# Editing a minibinder against ribosomal protein bL25

The target is large ribosomal subunit protein bL25.

Target sequence: MSDATKLSAEKRTDFGKGAARKIRRAGNIPAVMYGHGTAPVHITLPGHDTFQALRHTNALLTIVVDGKEALALAKDIQRDPIKPIIEHVDLVVVRKGEKVTVEIPVHLEGEAAPETVVTLDHSSLQVEAEATHIPENVVISIEGLPAGTQILAGAVTLPEGTTLATDPEALVVNVTQAISEAALEAELAEAEAEAGIEHEAPSEAAAEGEAAAEGEGAEAPAETTEA

Starting binder sequence: STRERQVMRLIRIIMRIMRRIARYLKKLREAKGDEEMRRKIKVIIMKLLDFAEKFIEQLERVIKGDPGGYKEVREFIKEVLEIIEEIRRMLQ

Structure prediction before any mutation:
């Protein structure tokens, strides 16, 4: 039993840039469906329903064309960089029980050791999983990890039924020593004292004690649209 | 998110350092004729530049895993590095 979203599609008879634009102006999405040695089938997907179905990565779809159902994975989704529209979708036909190679996002959980900076060198991992049981993500715990810790792809615990398709030596998580603001202030205070210059207070915002600035006020413009 | 918090923290630190550099550059101009004081101020500015670069390197590593993202942060890094290089040339 698959809970794949069902989308009614129509075969395309017109091709090319102008035909695709016409489909999009009608509020629909041009797509191609291929796989298992079959000839590519060029189709038109209903725009609203397809947009809703593709809000999750690796969405599994049931495509209905000429009254026949096909199970397909959205392999490539071309989105307009400005408008909230989907320009084109590549669909790969899959079968129940078939294993596919997909990328799933990496999510970090927990807090690393104090005075550390955690970096993700890969925000997603390529894995092999059954088309009907693709995990939404993989969670990696960083709780208590000290500086110098590296987690390679091969060391990541994958959800049941999933196997790694990424180079097992690829660096995924890197925990490094944070550069100490206290060390900066100590070095400056020493140099300022030698020069006979009046020492300035470390921070106007009480650097570590300002909870609102640390935890929640960080809807910085750089991260959401442009960063 | 943890990454977003780290990015914002690092930007704040870098900006504090750059503001301090600006203040010391003013002190350097005000110390014309006192070569010993100017030498000491230049040492402080050089230390601030070194720290700014270290924090920028950490910021670059934090955003490395999303090469298509953080456009404004990447522009910030580029601009600050250009300013740092200009200041280093001026202090030679």
């Amino acid at each position: 039993m698959s809970d794949a979203t069902k989308l009614s599609a129509e075969k395309r008879t017109d091709f090319g840039k102008g035909a695709a634009r016409k489909i999009r102006r009608a509020g629909n999405i041009p797509a191609v469906m291929y796989g298992h040695g079959t000839a590519p089938v060029h189709i038109t997907l209903p725009g609203h329903d397809t947009f809703q179905a593709l809000r999750h990565t690796n969405a599994l779809l049931t495509i209905v064309v000429d009254g026949k159902e096909a199970l397909a994975l959205a392999k490539d989704i071309q989105r307009d960089p400005i408008k909230p529209i989907i320009e084109h979708v590549d669909l790969v036909v899959v079968r129940k029980g078939e294993k596919v190679t997909v990328e799933i996002p990496v999510h970090l959980e927990g807090e690393a050791a104090p005075e550390t900076v955690v970096t993700l060198d890969h925000s997603s991992l390529q894995v092999e999983a059954e088309a009907t049981h693709i995990p939404e993500n993989v969670v990696i715990s960083i709780e208590g990890l000290p500086a110098g810790t590296q987690i390679l792809a091969g060391a990541v615990t994958l959800p049941e039924g999933t196997t790694l398709a990424t180079d097992p030596e690829a660096l995924v998580v890197n925990v490094t020593q944070a550069i100490s603001e206290a060390a900066l202030e100590a070095e400056l205070a020493e140099a300022e004292a030698e020069a006979g210059i009046e020492h300035e207070a470390p921070s106007e915002a009480a650097a570590e004690g300002e909870a609102a600035a640390e935890g929640e006020g960080a809807e910085a413009p750089a991260e959401t649209t442009e960063a | 998110s943890t990454r977003e918090r780290q990015v914002m923290r690092l930007i704040r630190i870098i900006m504090r350092i750059m503001r301090r550099i600006a203040r010391y550059l003013k002190k350097l101009r005000e110390a014309k004729g006192d070569e010993e004081m100017r030498r000491k101020i230049k040492v402080i500015i050089m230390k601030l530049l070194d720290f700014a670069e270290k924090f920028i390197e950490q910021l670059e590593r934090v955003i490395k895993g999303d090469p298509g993202g953080y456009k404004e942060v990447r522009e910030f890094i580029k601009e600050v590095l250009e300013i740092i290089e200009e200041i280093r040339r001026m202090l030679q």

Nothing here is measured experimentally: all structures and binding effects are computational predictions.

## Helix 1 and the far end of helix 2

The first candidate, E4D/R16K, moves predicted binding in neither direction. Both edits keep their charge on binder helix 1. Position 4 has no lasting target contact as either residue, and K16 forms the same salt bridge with target E181 that R16 did, despite a shift in pose. Either positive side chain seems to serve. The starting sequence remains the working design.

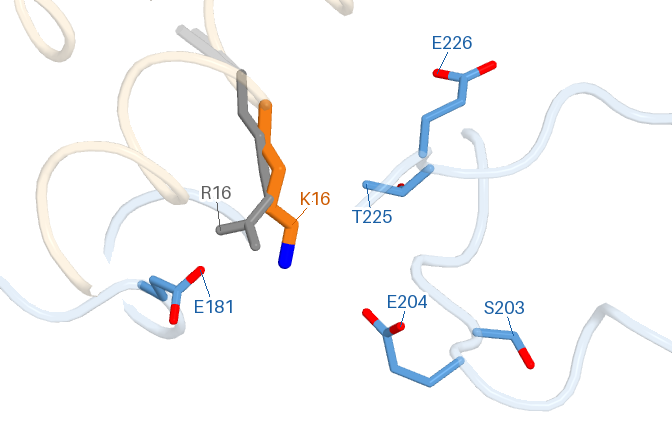
R16K near target E181, with the old side chain in gray, the new one in orange and target residues in blue. The close-ups each come from a single predicted structure, whose polar contacts are dashed; a bond that most other predictions lack is treated as absent in the text.

R5H/Q58W is predicted to be highly unfavorable for binding and is dropped. In the working design, R5 on helix 1 forms a salt bridge with target E111, and Q58 on helix 2 rests against target V117 and I179. The candidate cannot be placed reliably on the target, so its contacts are unknown. Mostly neutral histidine may give up the charge pairing, and tryptophan may be too bulky, but either edit could be responsible.

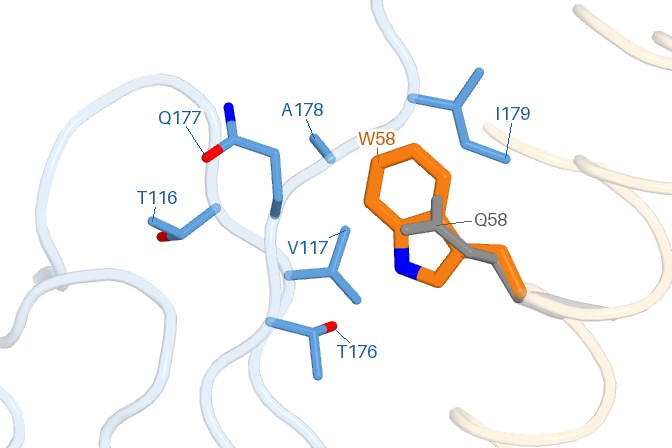
Q58W, with the variant laid onto the earlier design's pose, near target V117, Q177 and I179.

With T2Y, the binder's modelled hold on the target tightens. T2, at the start of helix 1, had no consistent contact. In an adjusted pose, Y2 lies against target E111, V118 and I142. The likely explanation is that the large aromatic ring reaches a partly hydrophobic patch that threonine is too short to cover. This single edit enters the working design.

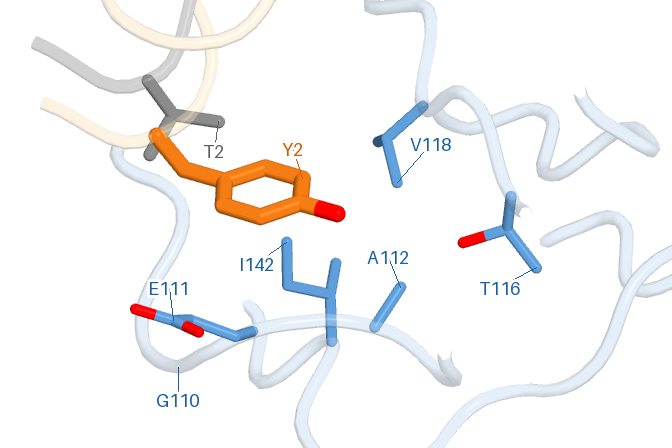
T2Y beside target E111, V118 and I142.

## Along the target's acidic helix and nearby strand

A22F/I44L is predicted to leave the binder less able to bind. Position 22 on helix 1 makes no steady contact before or after, while L44 on helix 2 meets target A191 and E192 just as I44 did. The pose moves, however. Binder R20 gains a salt bridge with target E192, but binder K47 leaves target A191 and binder Q58 leaves target I179. The altered side-chain shapes may disturb how helix 2 sits, though the edited positions' own contacts do not explain the decline. Neither edit is kept.

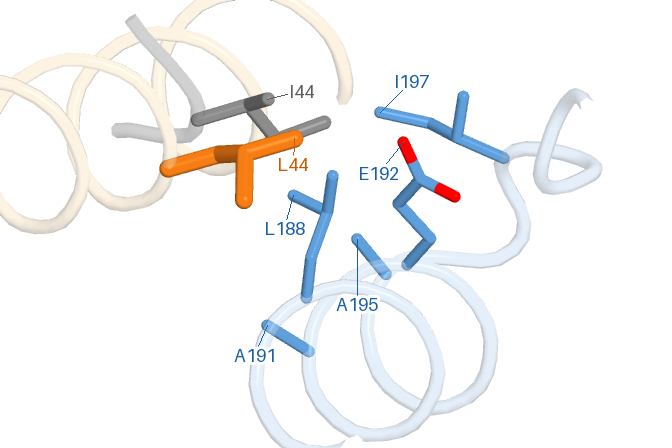
I44L beside target L188, A191 and E192.

Q6V/M15H, placed in the working design, leaves computed binding about where it was. On helix 1, valine cannot make Q6's hydrogen bond to the backbone of target V118, and position 15 has no regular partner either way. As the pose shifts, binder Y2 takes up a hydrogen bond to that backbone and leaves target E111, which may offset the loss. Binder R20 also pairs with target E192, while binder R23 parts from target E200. The working design stands.

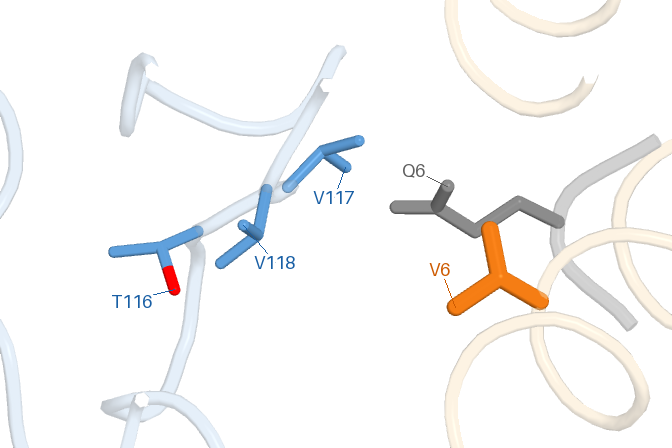
Q6V beside target T116, V117 and V118.

The A22S candidate is expected to bind about as well as the working design. The pose shifts, but serine, like alanine, finds no stable target contact here. A small polar group appears to be tolerated without adding anything, and A22 stays.

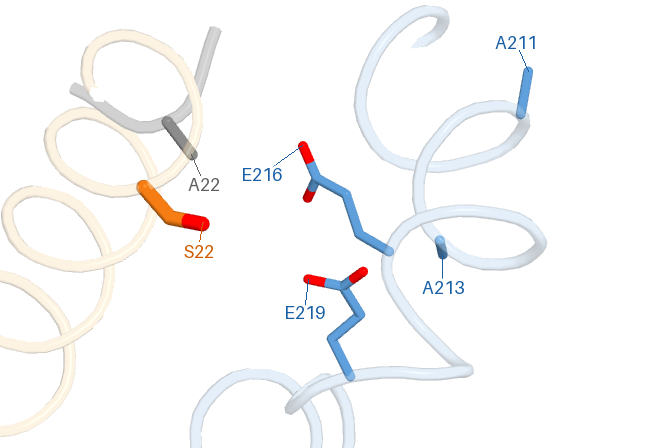
A22S with target A211, A213, E216 and E219.

For R23E/F51R, predicted binding goes down. On helix 1, E23 loses the salt bridge that R23 made with target E200. On helix 2, F51 lay against target L184 and E187, whereas R51 pairs with E187 and no longer covers the leucine. In the shifted pose, binder R16 and K47 gain salt bridges to target E185 and E194, but packing is lost at target E181, A191 and I179. New charge pairs apparently cannot make up for lost nonpolar contact, although the charge reversal at 23 may contribute too. The pair is discarded.

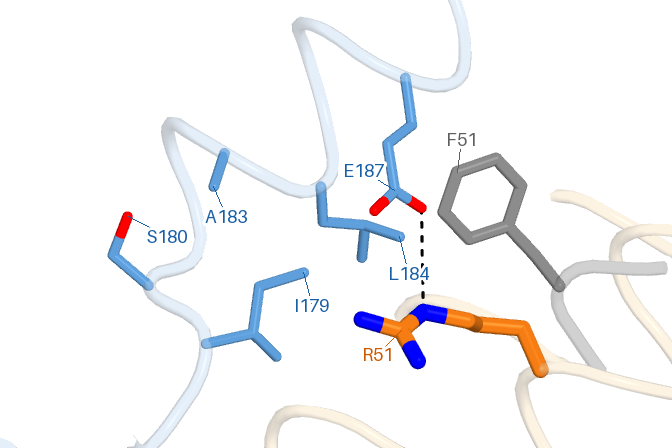
F51R among target I179, A183, L184 and E187.

L10F/K47I is favorable for binding in the prediction. L10 on helix 1 had no steady partner, and the larger F10 reaches target V117. On helix 2, K47 was lying against target A191, and I47 instead rests on target E187, presumably along the nonpolar part of its side chain. Binder F51 and K54 gain contact with target I179, and binder F55 with target E181, while binder Q58 leaves target V117. Broader packing plausibly explains the gain, but the credit cannot be divided. Both edits join the working design.

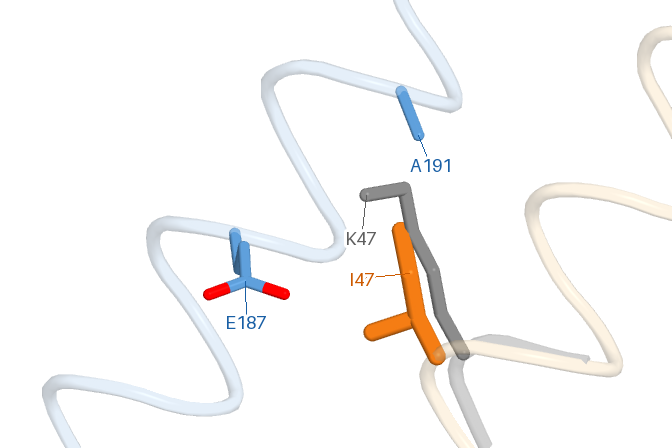
K47I beside target E187 and A191.

## Helix 2 and the target's strands

With Q58D/V62Q, the predicted grip on the target loosens. By now Q58 on helix 2 hydrogen bonds to the backbone of target Q177 and I179 and lies against A178 and I179. The shorter D58 keeps the I179 bond and touches target V117 and A178, but loses the Q177 bond.

Further along the helix, V62 only grazed the target's strand. Q62 packs against target V117 and bonds to the V118 backbone, while binder Q6 loses its own bond there. Binder R61 gains hydrogen bonds to target T176 and Q177 in the new pose. Much of this looks like an exchange of partners, perhaps with the added cost of bringing a charged aspartate against a nonpolar surface. Neither edit is adopted.

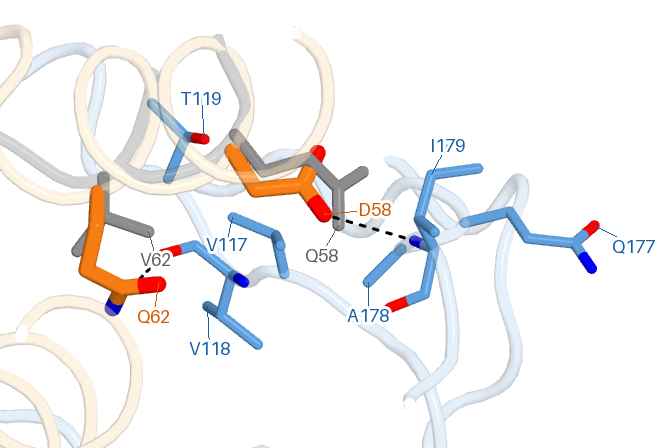
Q58D/V62Q near target V117, V118, Q177, A178 and I179.

R3K/I47K is expected to weaken binding. R3 on helix 1 lay against target L108 and L120, a contact that K3 does not sustain despite having the same charge. The restored K47 makes a salt bridge with target E187 and touches A191. Elsewhere, binder M37 gains target I197, but binder F55 leaves target E181 and binder R23 leaves target E200. Again a new salt bridge seems a poor trade for packing, though either edit could carry the cost. The working design keeps R3 and I47.

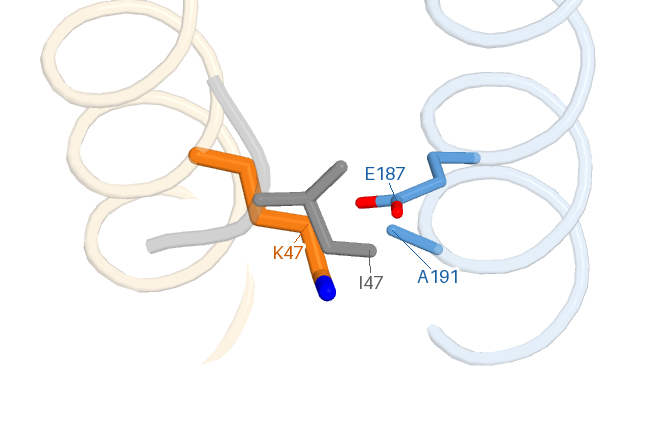
I47K beside target E187 and A191.

## Around target E194 and E200

Introducing K40E/F55V, both on helix 2, leaves modelled binding essentially in place. E40 still touches target A195 but lacks lysine's hydrogen bond to the E194 backbone. F55 covered target I179 and E181, whereas the small V55 just brushes I179. The pose rearranges: binder I47 gains target L188, binder R20 pairs with target E192, and binder F51 trades target A183 and E187 for S180, while binder I17 leaves target L184. These changes may roughly cancel, and the edits are not kept.

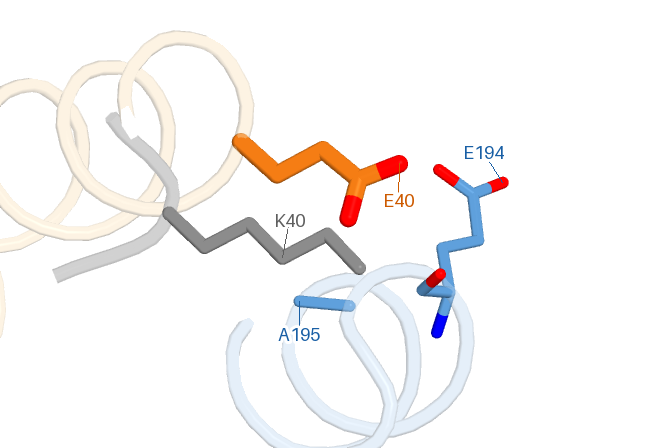
K40E beside target E194 and A195.

The Q6L/R23W candidate is predicted to bind much like the working design. L6 only skims target V117 and V118, and as with V6, the pose shifts so that binder Y2 takes over the bond to the V118 backbone and leaves target E111. W23 replaces the salt bridge to target E200 with packing against target A201 and P202. Both original polar contacts therefore seem replaceable, but the working design is unchanged.

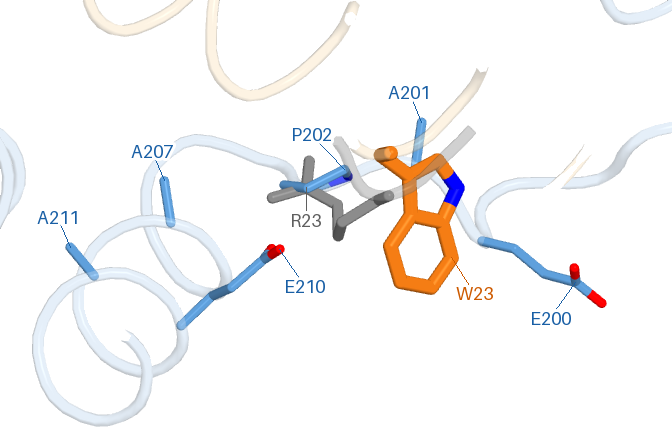
R23W near target E200, A201 and P202.

For M15R/K40F, computed binding goes neither up nor down to any clear degree. M15 has come to lie against target E219 and A220, and R15 makes no lasting contact. F40 gives up the backbone bond to target E194 but rests on E194 and A195 in a shifted pose. Together with K40E, this suggests that position 40 accepts quite different chemistry. Neither edit carries forward.

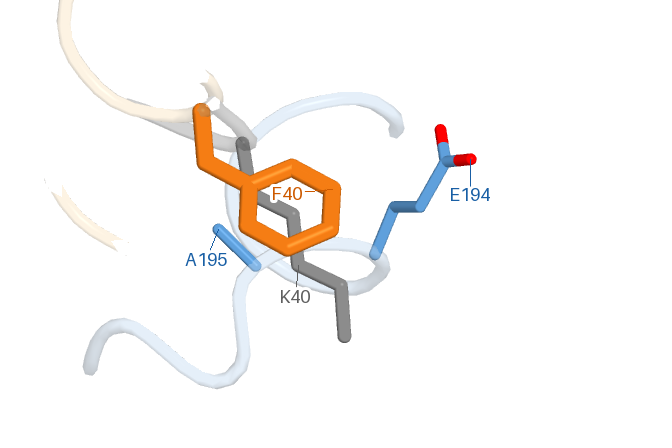
K40F beside target E194 and A195.

## Helices 1 and 3

E4H has no appreciable predicted effect on binding. E4 had no regular partner, and H4 touches target T224. That residue is near the end of the target's acidic, alanine-rich tail, which is probably too flexible to offer much anchorage. E4 stays.

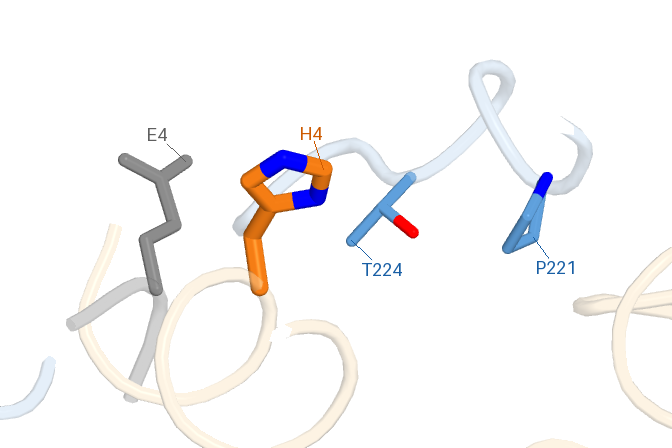
E4H near target P221 and T224.

With R23N/V80I, the modelled hold on the target is about the same. The pose shifts, and the short, neutral N23 loses the salt bridge to target E200 without finding another partner. Position 80 on helix 3 has no steady target contact with either side chain. This adds to the evidence that the E200 pairing is dispensable. The working design stays as it is.

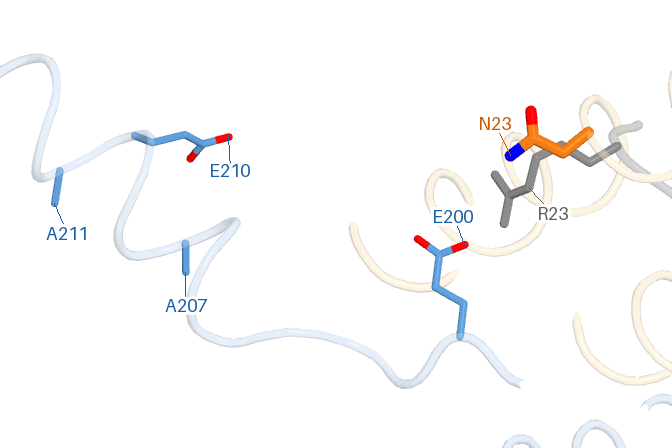
R23N with target E200, A207, E210 and A211.

R3I/F76M is predicted to leave the binder better able to bind. I3 packs against target L108 and L120 as R3 did, but presents a wholly nonpolar side chain to these leucines. Given that K3 lost the contact, the site probably rewards hydrophobic fit more than charge. On helix 3, F76 only grazed target A218 and E219, and M76 has no consistent contact. The pose shifts, adding a hydrogen bond from binder Y2 to the backbone of target A112 and breaking binder R23's salt bridge with target E200. The contacts point toward I3, but it is not tested alone. Both edits are kept.

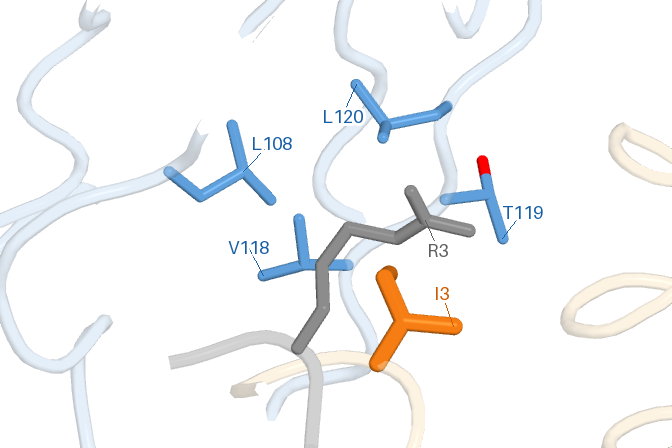
R3I among target L108, V118, T119 and L120.

## The interface as a whole

The best design overall carries T2Y, R3I, L10F, K47I and F76M. It is predicted to bind far better than the starting design, and its interface is modelled with confidence.

Final binder sequence: SYIERQVMRFIRIIMRIMRRIARYLKKLREAKGDEEMRRKIKVIIMILLDFAEKFIEQLERVIKGDPGGYKEVREMIKEVLEIIEEIRRMLQ

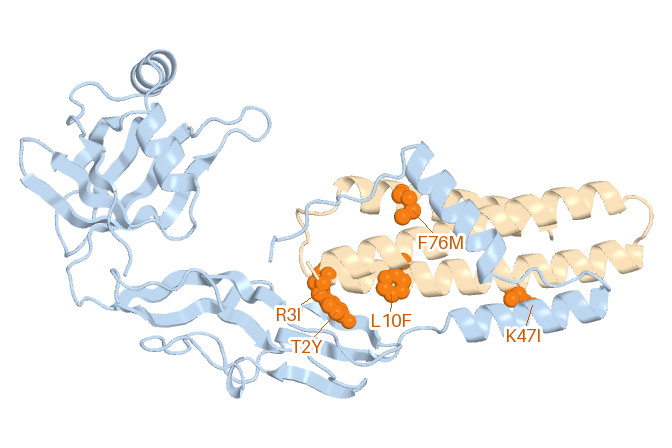
The final complex, with the target in pale blue, the binder in pale orange and side chains that differ from the start as orange spheres.

The predictions favor nonpolar coverage of two target regions. Around the strands, they favor an aromatic residue at binder position 2 against target V118 and I142, an aliphatic one at 3 against L108 and L120, and an aromatic one at 10 against V117. Only Y2's benefit is shown in isolation. Along the target's acidic helix and the adjoining I179, binder I13, I17, Y24, I44, I47, L48 and F51 supply the packing.

Polar residues complete the modelled interface. Binder R5, R9, R16 and R20 pair with target E111, E181 and E185, with lysine also tolerated at 16. Binder Q58 offers a neutral amide to the target backbone at Q177 and I179. Binder positions 4, 6, 15, 40 and 55 accept the replacements tried, and 23 does not need a positive charge.

The predictions argue against trading packing at binder positions 3, 47 or 51 for charge, or relying on contacts with the target's tail. They also suggest caution with tryptophan or aspartate at 58, removal of the charge at 5, and the A22F/I44L combination, bearing in mind that each of these setbacks involves a pair of edits.